Side-chain requirements for an antibody Fv against a T9SS type A sorting domain

A binding site spread across β-strands poses a mixed chemical problem: a binder must cover exposed nonpolar side chains while accommodating the charges and backbone groups between them. The target here is a T9SS type A sorting domain-containing protein from Flavobacteriaceae, and the binder is an antibody Fv. Every structure and outcome described is a prediction, with no input from binding experiments.

Target sequence: MAADGLIYKENSENGKKRIDNFMVYPNPSNGIFSAEVNLTERGNISIKIFSFANNAMIASKKDSGELSYHLPFDLSGLPSGVYAVLLETSYGNTLRKVILE

Starting Fv: VH: QVQLVQSGAEVKKPGASVKVSCKASGYTSPKQIMHWVRQAPGQGLEWMGETLKAIGYLTYNEKFKGKATMTRDTSTSTAYMELSSLRSEDTAVYYCTISDFSGDYAEYWGQGTLVTVSS VL: DIVMTQTPLSLSVTPGQPASISCRSSQSLLDDEGYNALEWYLQKPGQSPKLLIYKASNRASGVPDRFSGSGSGTGFTLKISRVEAEDVGVYYCFQDLDTPPTFGGGTKLEIK

Residues are numbered sequentially along each chain, and binder residues carry the label VH or VL. In the starting model, VH Phe101 of CDR-H3 lies across target Phe52, Val82, Ala84, Leu95, Arg96 and Lys97. VH Ser102 and Asp104 engage target Lys97, while CDR-H2 covers target Phe50, Phe52, Leu86 and Leu95. Each mutant is built on and compared with the current lead, initially this design.

The mutant combining VH Ile55Ala, VH Ser102Ala and VL Thr99Val is strongly disfavored by the calculation. In the lead, VH Ile55 rests against target Phe50 and Leu95, VH Ser102 makes a backbone hydrogen bond to target Lys97, and VL Thr99 has no persistent contact. The mutant cannot be placed reliably on the target. Lost nonpolar coverage at VH 55 is a plausible cause, although the mutations are not tested separately. The starting design stays.

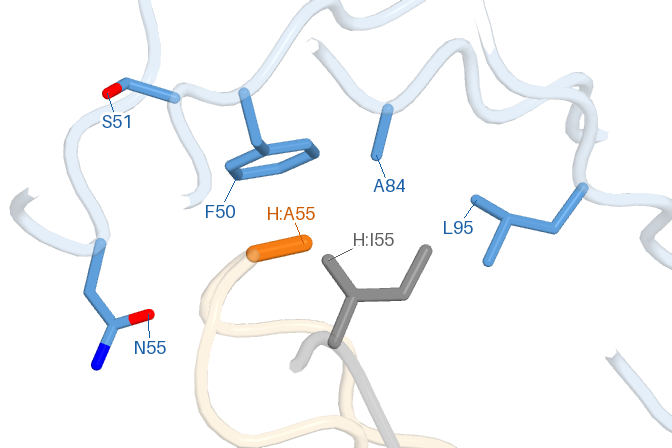
VH Ile55Ala near target Phe50, Ala84 and Leu95, with the old side chain gray, the new one orange and target residues blue. Each close-up shows one of several predicted models, with close polar atoms joined by dashes; only those that persist from model to model count as bonds in the text.

With VH Phe101Leu and VH Ser102Ile, predicted binding is improved. VH Leu101 keeps the contacts with target Phe52, Ala84, Leu95 and Lys97 and adds a backbone hydrogen bond to Lys97. VH Ile102 retains its own backbone bond and takes over the contact with target Val82. The Fv also moves: VH Leu58 and Thr59 reach target Asn93, and VH Ile55 leaves target Leu95. The aliphatic pair may let the loop settle better against the strand, but neither mutation can be credited alone. This becomes the current lead.

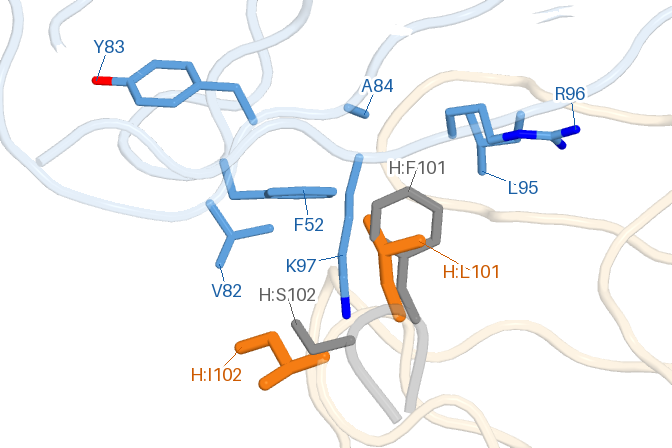
VH Phe101Leu and Ser102Ile with target Phe52, Val82, Ala84, Leu95 and Lys97.

VL Asp31Asn leaves predicted binding essentially unchanged. Neither the acid nor the amide at this CDR-L1 position holds a lasting contact with the target, so the charge appears to matter little. The mutation is not kept.

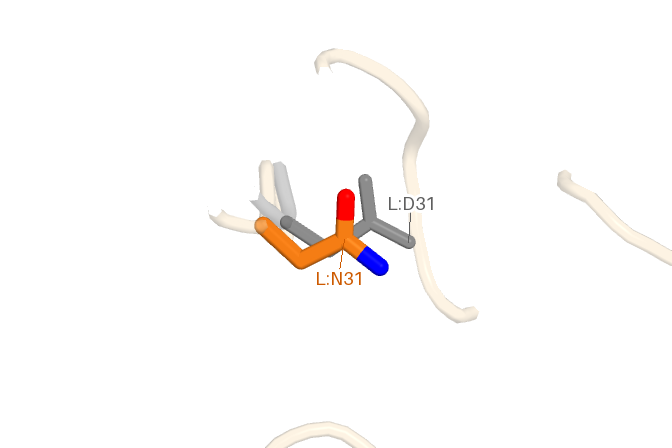
VL Asp31Asn, with no target residue near enough to be drawn.

Together, VH Ile102Ala, VL Leu97Val and VL Asp98Glu are predicted to stabilize the complex. VH Ala102 gives up target Val82 but keeps the backbone bond to target Lys97, and VL Val97 preserves the backbone bond to target Arg96. The longer acid at VL 98 exchanges a salt bridge with target Arg96 for one with target Lys17. The source of the gain is unresolved, but a large side chain at VH 102 is evidently dispensable. All three mutations are carried forward.

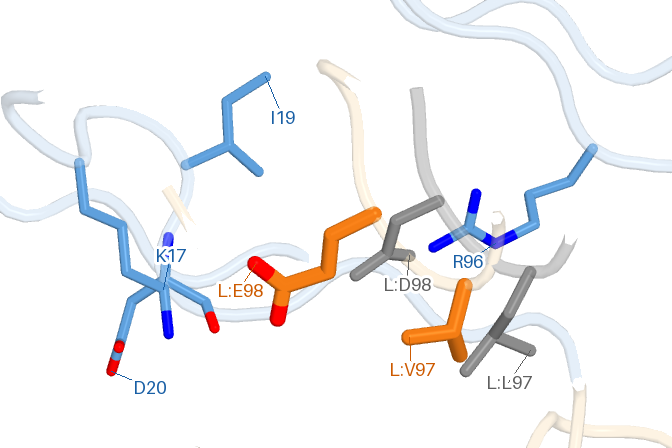
VL Asp98Glu and Leu97Val with target Lys17, Ile19, Asp20 and Arg96.

The mutant carrying VH Tyr57Phe and VL Val97Thr is much less likely to bind, by the model. VH Tyr57 normally spans target Leu86, Asn93, Thr94 and Leu95, and VL Val97 bonds through its backbone to target Arg96. No dependable binding geometry emerges after the changes. One removes a hydroxyl and the other puts a hydroxyl in place of a methyl, and the contacts do not show which is responsible. Both are dropped.

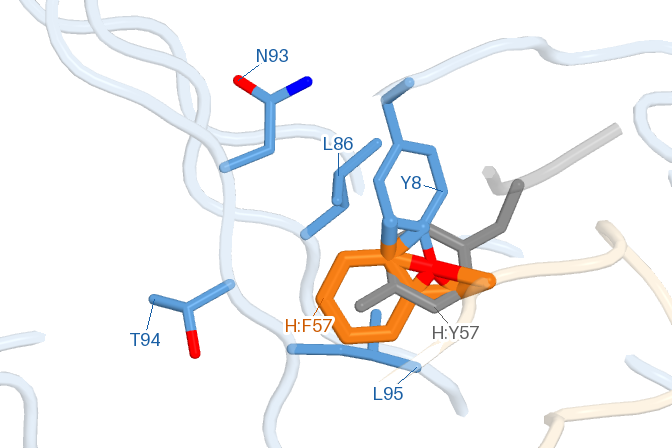
VH Tyr57Phe with target Tyr8, Leu86, Asn93, Thr94 and Leu95.

VH Leu58Lys is neither favored nor disfavored by the calculation. Both side chains only graze target Asn93, which suggests that this CDR-H2 position is peripheral enough to accept a charge. The current lead stands.

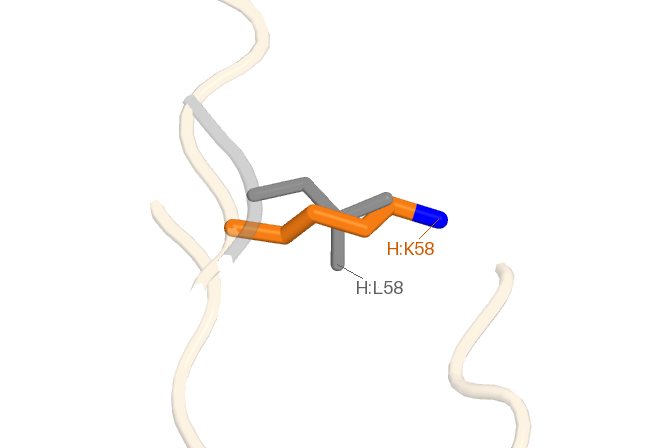
VH Leu58Lys, shown without target residues because none is close enough.

Combining VH Tyr57Asn, VL Asp32His and VL Glu33Phe is predicted to diminish binding sharply. The mutations remove the ring covering target Leu86 and Leu95, the VL aspartate that hydrogen-bonds to the target Val24 backbone and to Asn27, and the VL glutamate that pairs with target Lys97 and touches Ile99. The model finds no convincing arrangement for this complex. With separate parts of the interface altered at once, the loss cannot be assigned, and the mutant is set aside.

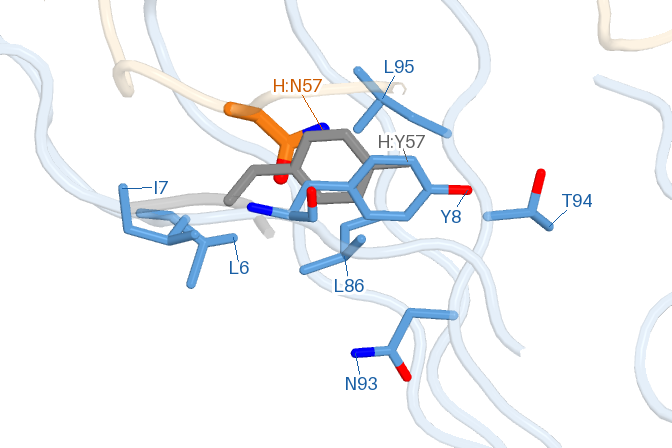
VH Tyr57Asn with target Tyr8, Leu86, Asn93, Thr94 and Leu95.

VH Gly103Asp is predicted to boost binding. The glycine only brushes target Lys97, and the aspartate has no consistent contact at all. Next door, VH Ala102 gains target Val82 and loses its backbone bond to Lys97. The contacts do not readily explain the gain; aspartate may restrict the flexible CDR-H3 loop or complement the nearby positive charge from a distance. The mutation joins the current lead.

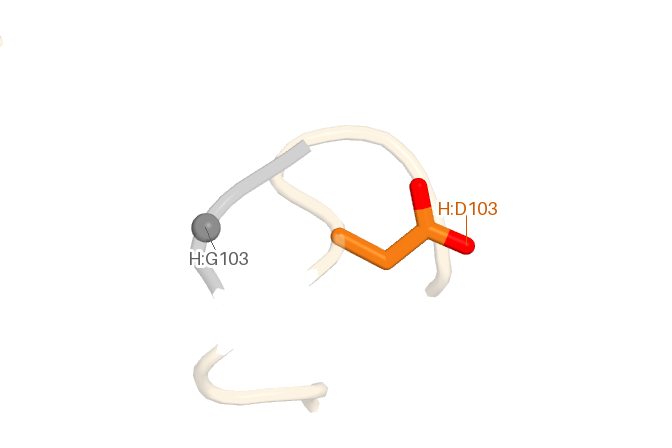
VH Gly103Asp, with the old binder laid onto the new pose and no target residue within drawing range.

For VH Gln32Leu with VL Glu33Gln, predicted binding is about the same. VH 32 does not engage the target in either form. VL Gln33 loses the salt bridge to target Lys97 and rests against target Asn27 instead. That bridge seems expendable, perhaps because VH Asp104 also pairs with the lysine. Neither mutation is retained.

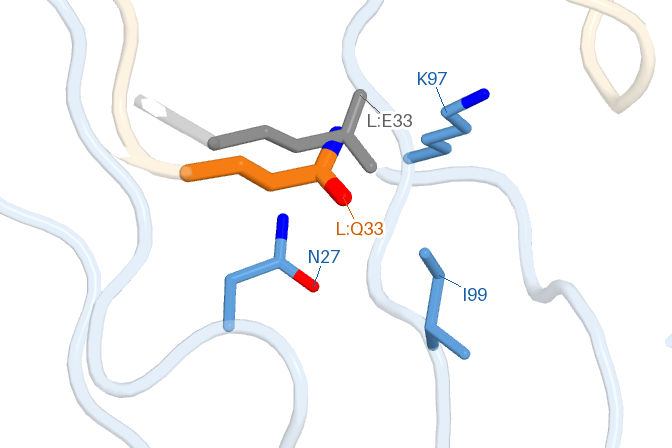
VL Glu33Gln with target Asn27, Lys97 and Ile99.

The combination of VH Leu58Lys, VL Asp31Asn and VL Glu33Gln likewise has no clear effect on predicted binding. VH Lys58 skims target Asn93, VL Asn31 remains unengaged, and VL Gln33 again trades target Lys97 for Asn27. Although each change makes the Fv more positive, these peripheral positions appear to tolerate the shift. The lead is unaltered.

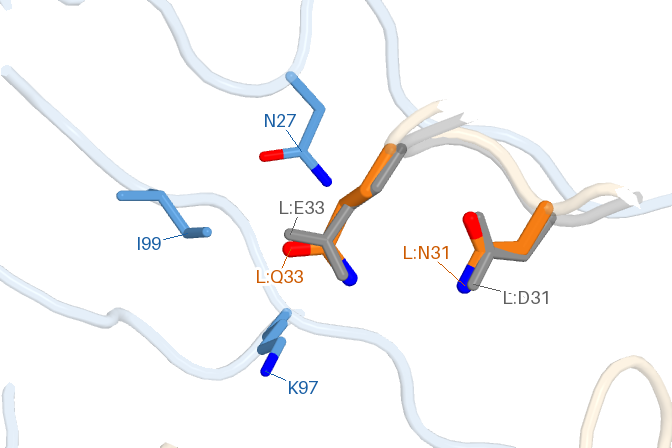
VL Glu33Gln and Asp31Asn with target Asn27, Lys97 and Ile99.

VH Tyr105Arg with VL Glu33Gln is predicted neither to stabilize nor to destabilize the complex. Neither residue at VH 105 makes sustained contact. VL Gln33 lies against target Asn27 and Ile99 in place of the salt bridge, while VH Ala102 recovers its backbone bond to target Lys97 and releases Val82. These exchanges seem to balance, and the mutant is not adopted.

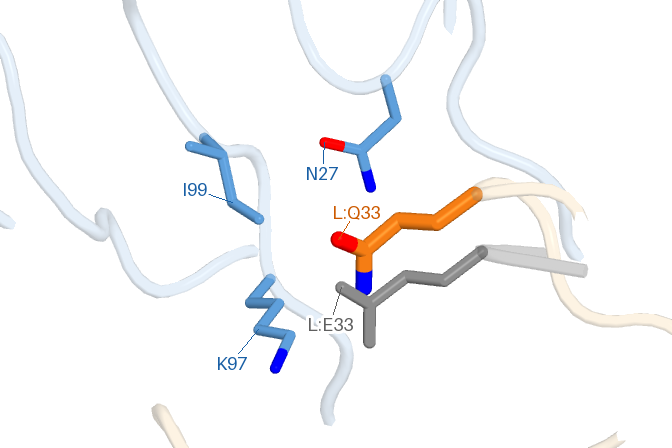
VL Glu33Gln beside target Asn27, Lys97 and Ile99.

VH Leu101Thr is predicted to destabilize the complex severely. The leucine covers target Phe52, Val82, Ala84 and Lys97 and bonds to Lys97 through its backbone; with threonine, the Fv has no well-defined placement. Threonine is shorter, β-branched and polar, so it probably cannot fill this largely nonpolar patch. As a lone mutation, it shows directly how sensitive the position is. Leucine stays.

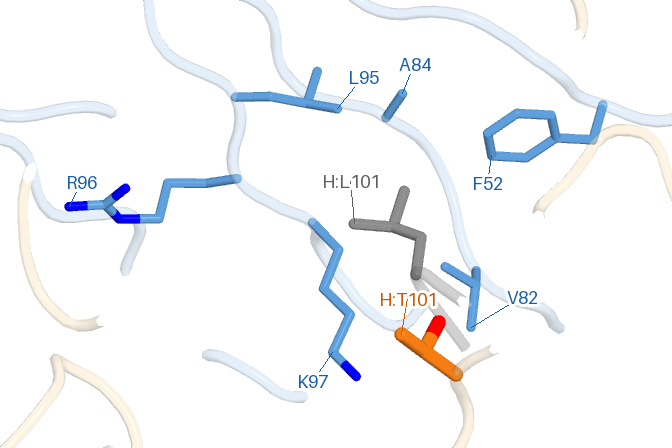
VH Leu101Thr laid onto the earlier design's pose, with target Phe52, Val82, Ala84, Leu95 and Lys97.

The mutant with VL Glu33Gln and VL Ala60Leu is about as likely to bind as the current lead, by the model. VL Gln33 once more moves from target Lys97 to Asn27, and VH Ala102 regains its backbone bond to Lys97. VL 60, in CDR-L2, stays out of the interface, so the added nonpolar bulk has no apparent partner. Neither change is carried forward.

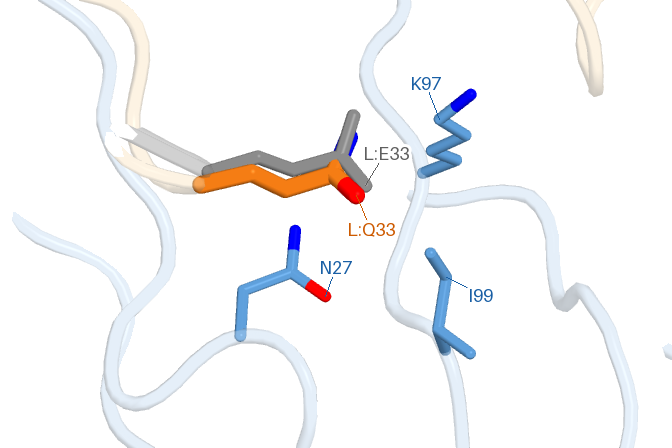
Target Asn27, Lys97 and Ile99 around VL Glu33Gln.

With VH Ile55Val and VH Leu101His, predicted binding is greatly reduced. Valine shortens the side chain that meets target Phe50, and histidine brings a polar ring to the patch around target Phe52, Val82 and Ala84. The model no longer settles on a trustworthy complex. The threonine result makes VH 101 a likely cause, though VH 55 may contribute. The lead is retained.

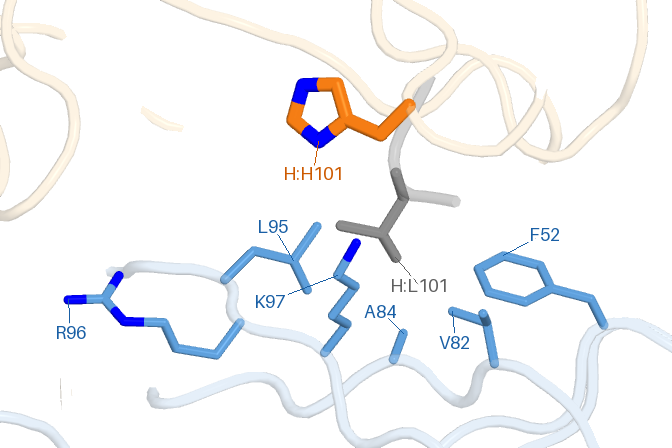
VH Leu101His laid onto the earlier design's pose, with target Phe52, Val82, Ala84, Leu95 and Lys97.

VH Leu101Tyr is heavily disfavored by the calculation. The tyrosine covers the same target residues as leucine, extends to Leu95 and Arg96, and hydrogen-bonds to the backbone of Arg96 and Lys97. However, the Fv is displaced. VH Ala102 swaps target Val82 for a backbone bond to Lys97, VH Thr59 loses target Asn93, and VL Asp32 loses its hydrogen bond to target Asn27. Accommodating the ring and its hydroxyl may cost more across the interface than it gains locally, so leucine remains.

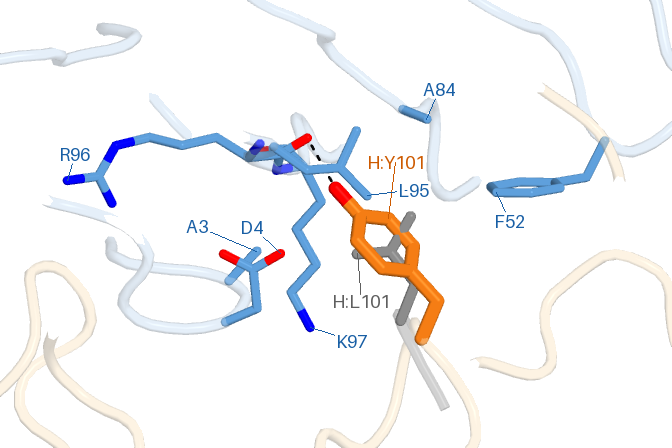
VH Leu101Tyr with target Phe52, Ala84, Leu95, Arg96 and Lys97.

VH Pro30Asp with VL Asp32Gly leaves predicted binding broadly unchanged. VH 30 trades a contact with target Phe52 for a hydrogen bond to target Asn55. VL Gly32 loses the hydrogen bonds to target Val24 and Asn27 and only skirts that segment. Elsewhere, VL Glu33 gains target Asn27, while VH Thr59 and Leu101 release target Asn93 and Ala84, respectively. The losses may be minor or offset by the new contacts. The mutant is not taken forward.

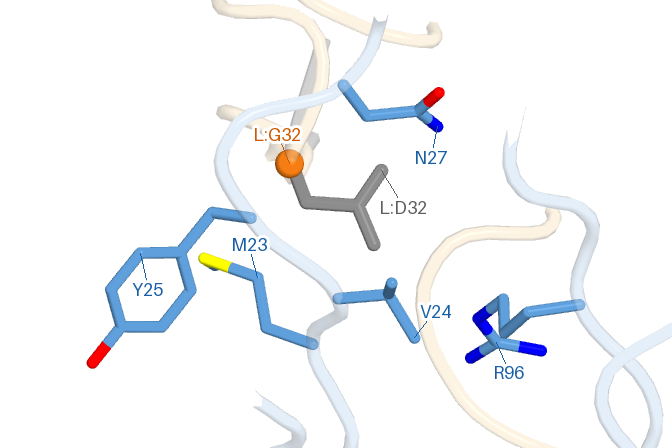
VL Asp32Gly with target Met23, Val24, Tyr25, Asn27 and Arg96.

The best design overall is the lead obtained with VH Gly103Asp. It also carries VH Phe101Leu, VH Ser102Ala, VL Leu97Val and VL Asp98Glu. Its interface is modelled with confidence, and its predicted binding is much improved over the start.

Final Fv: VH: QVQLVQSGAEVKKPGASVKVSCKASGYTSPKQIMHWVRQAPGQGLEWMGETLKAIGYLTYNEKFKGKATMTRDTSTSTAYMELSSLRSEDTAVYYCTISDLADDYAEYWGQGTLVTVSS VL: DIVMTQTPLSLSVTPGQPASISCRSSQSLLDDEGYNALEWYLQKPGQSPKLLIYKASNRASGVPDRFSGSGSGTGFTLKISRVEAEDVGVYYCFQDVETPPTFGGGTKLEIK

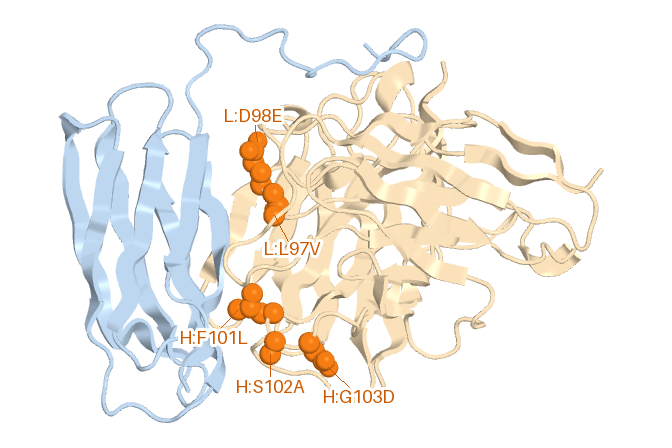
The whole final complex, with the target pale blue, the binder pale orange and side chains that differ from the start as orange spheres.

The predictions favor a nonpolar side chain at VH 101, over target Phe52, Val82 and Ala84. Leucine features in the best design and phenylalanine is workable, whereas threonine, tyrosine and probably histidine are to be avoided. Alanine suffices at VH 102, and aspartate is preferred to glycine at VH 103. In CDR-H2, the predictions support keeping VH Ile55 against target Phe50 and VH Tyr57 over target Leu86 and Leu95, although both were changed only alongside other residues.

Around this core, the favored model holds target Lys97 with the VH Leu101 backbone and the VH Asp104 carboxylate, and target Arg96 with the VL Val97 backbone. VL Glu98 accompanies a predicted gain but has no lasting contact in the final model. VL Asp32 and Glu33 add polar contacts that appear replaceable, by glycine and glutamine respectively, while the changes tried at VH 32, 58 and 105 and VL 31 and 60 bring no predicted benefit. Extra local contacts are best avoided when they come at the price of displacing the rest of the Fv.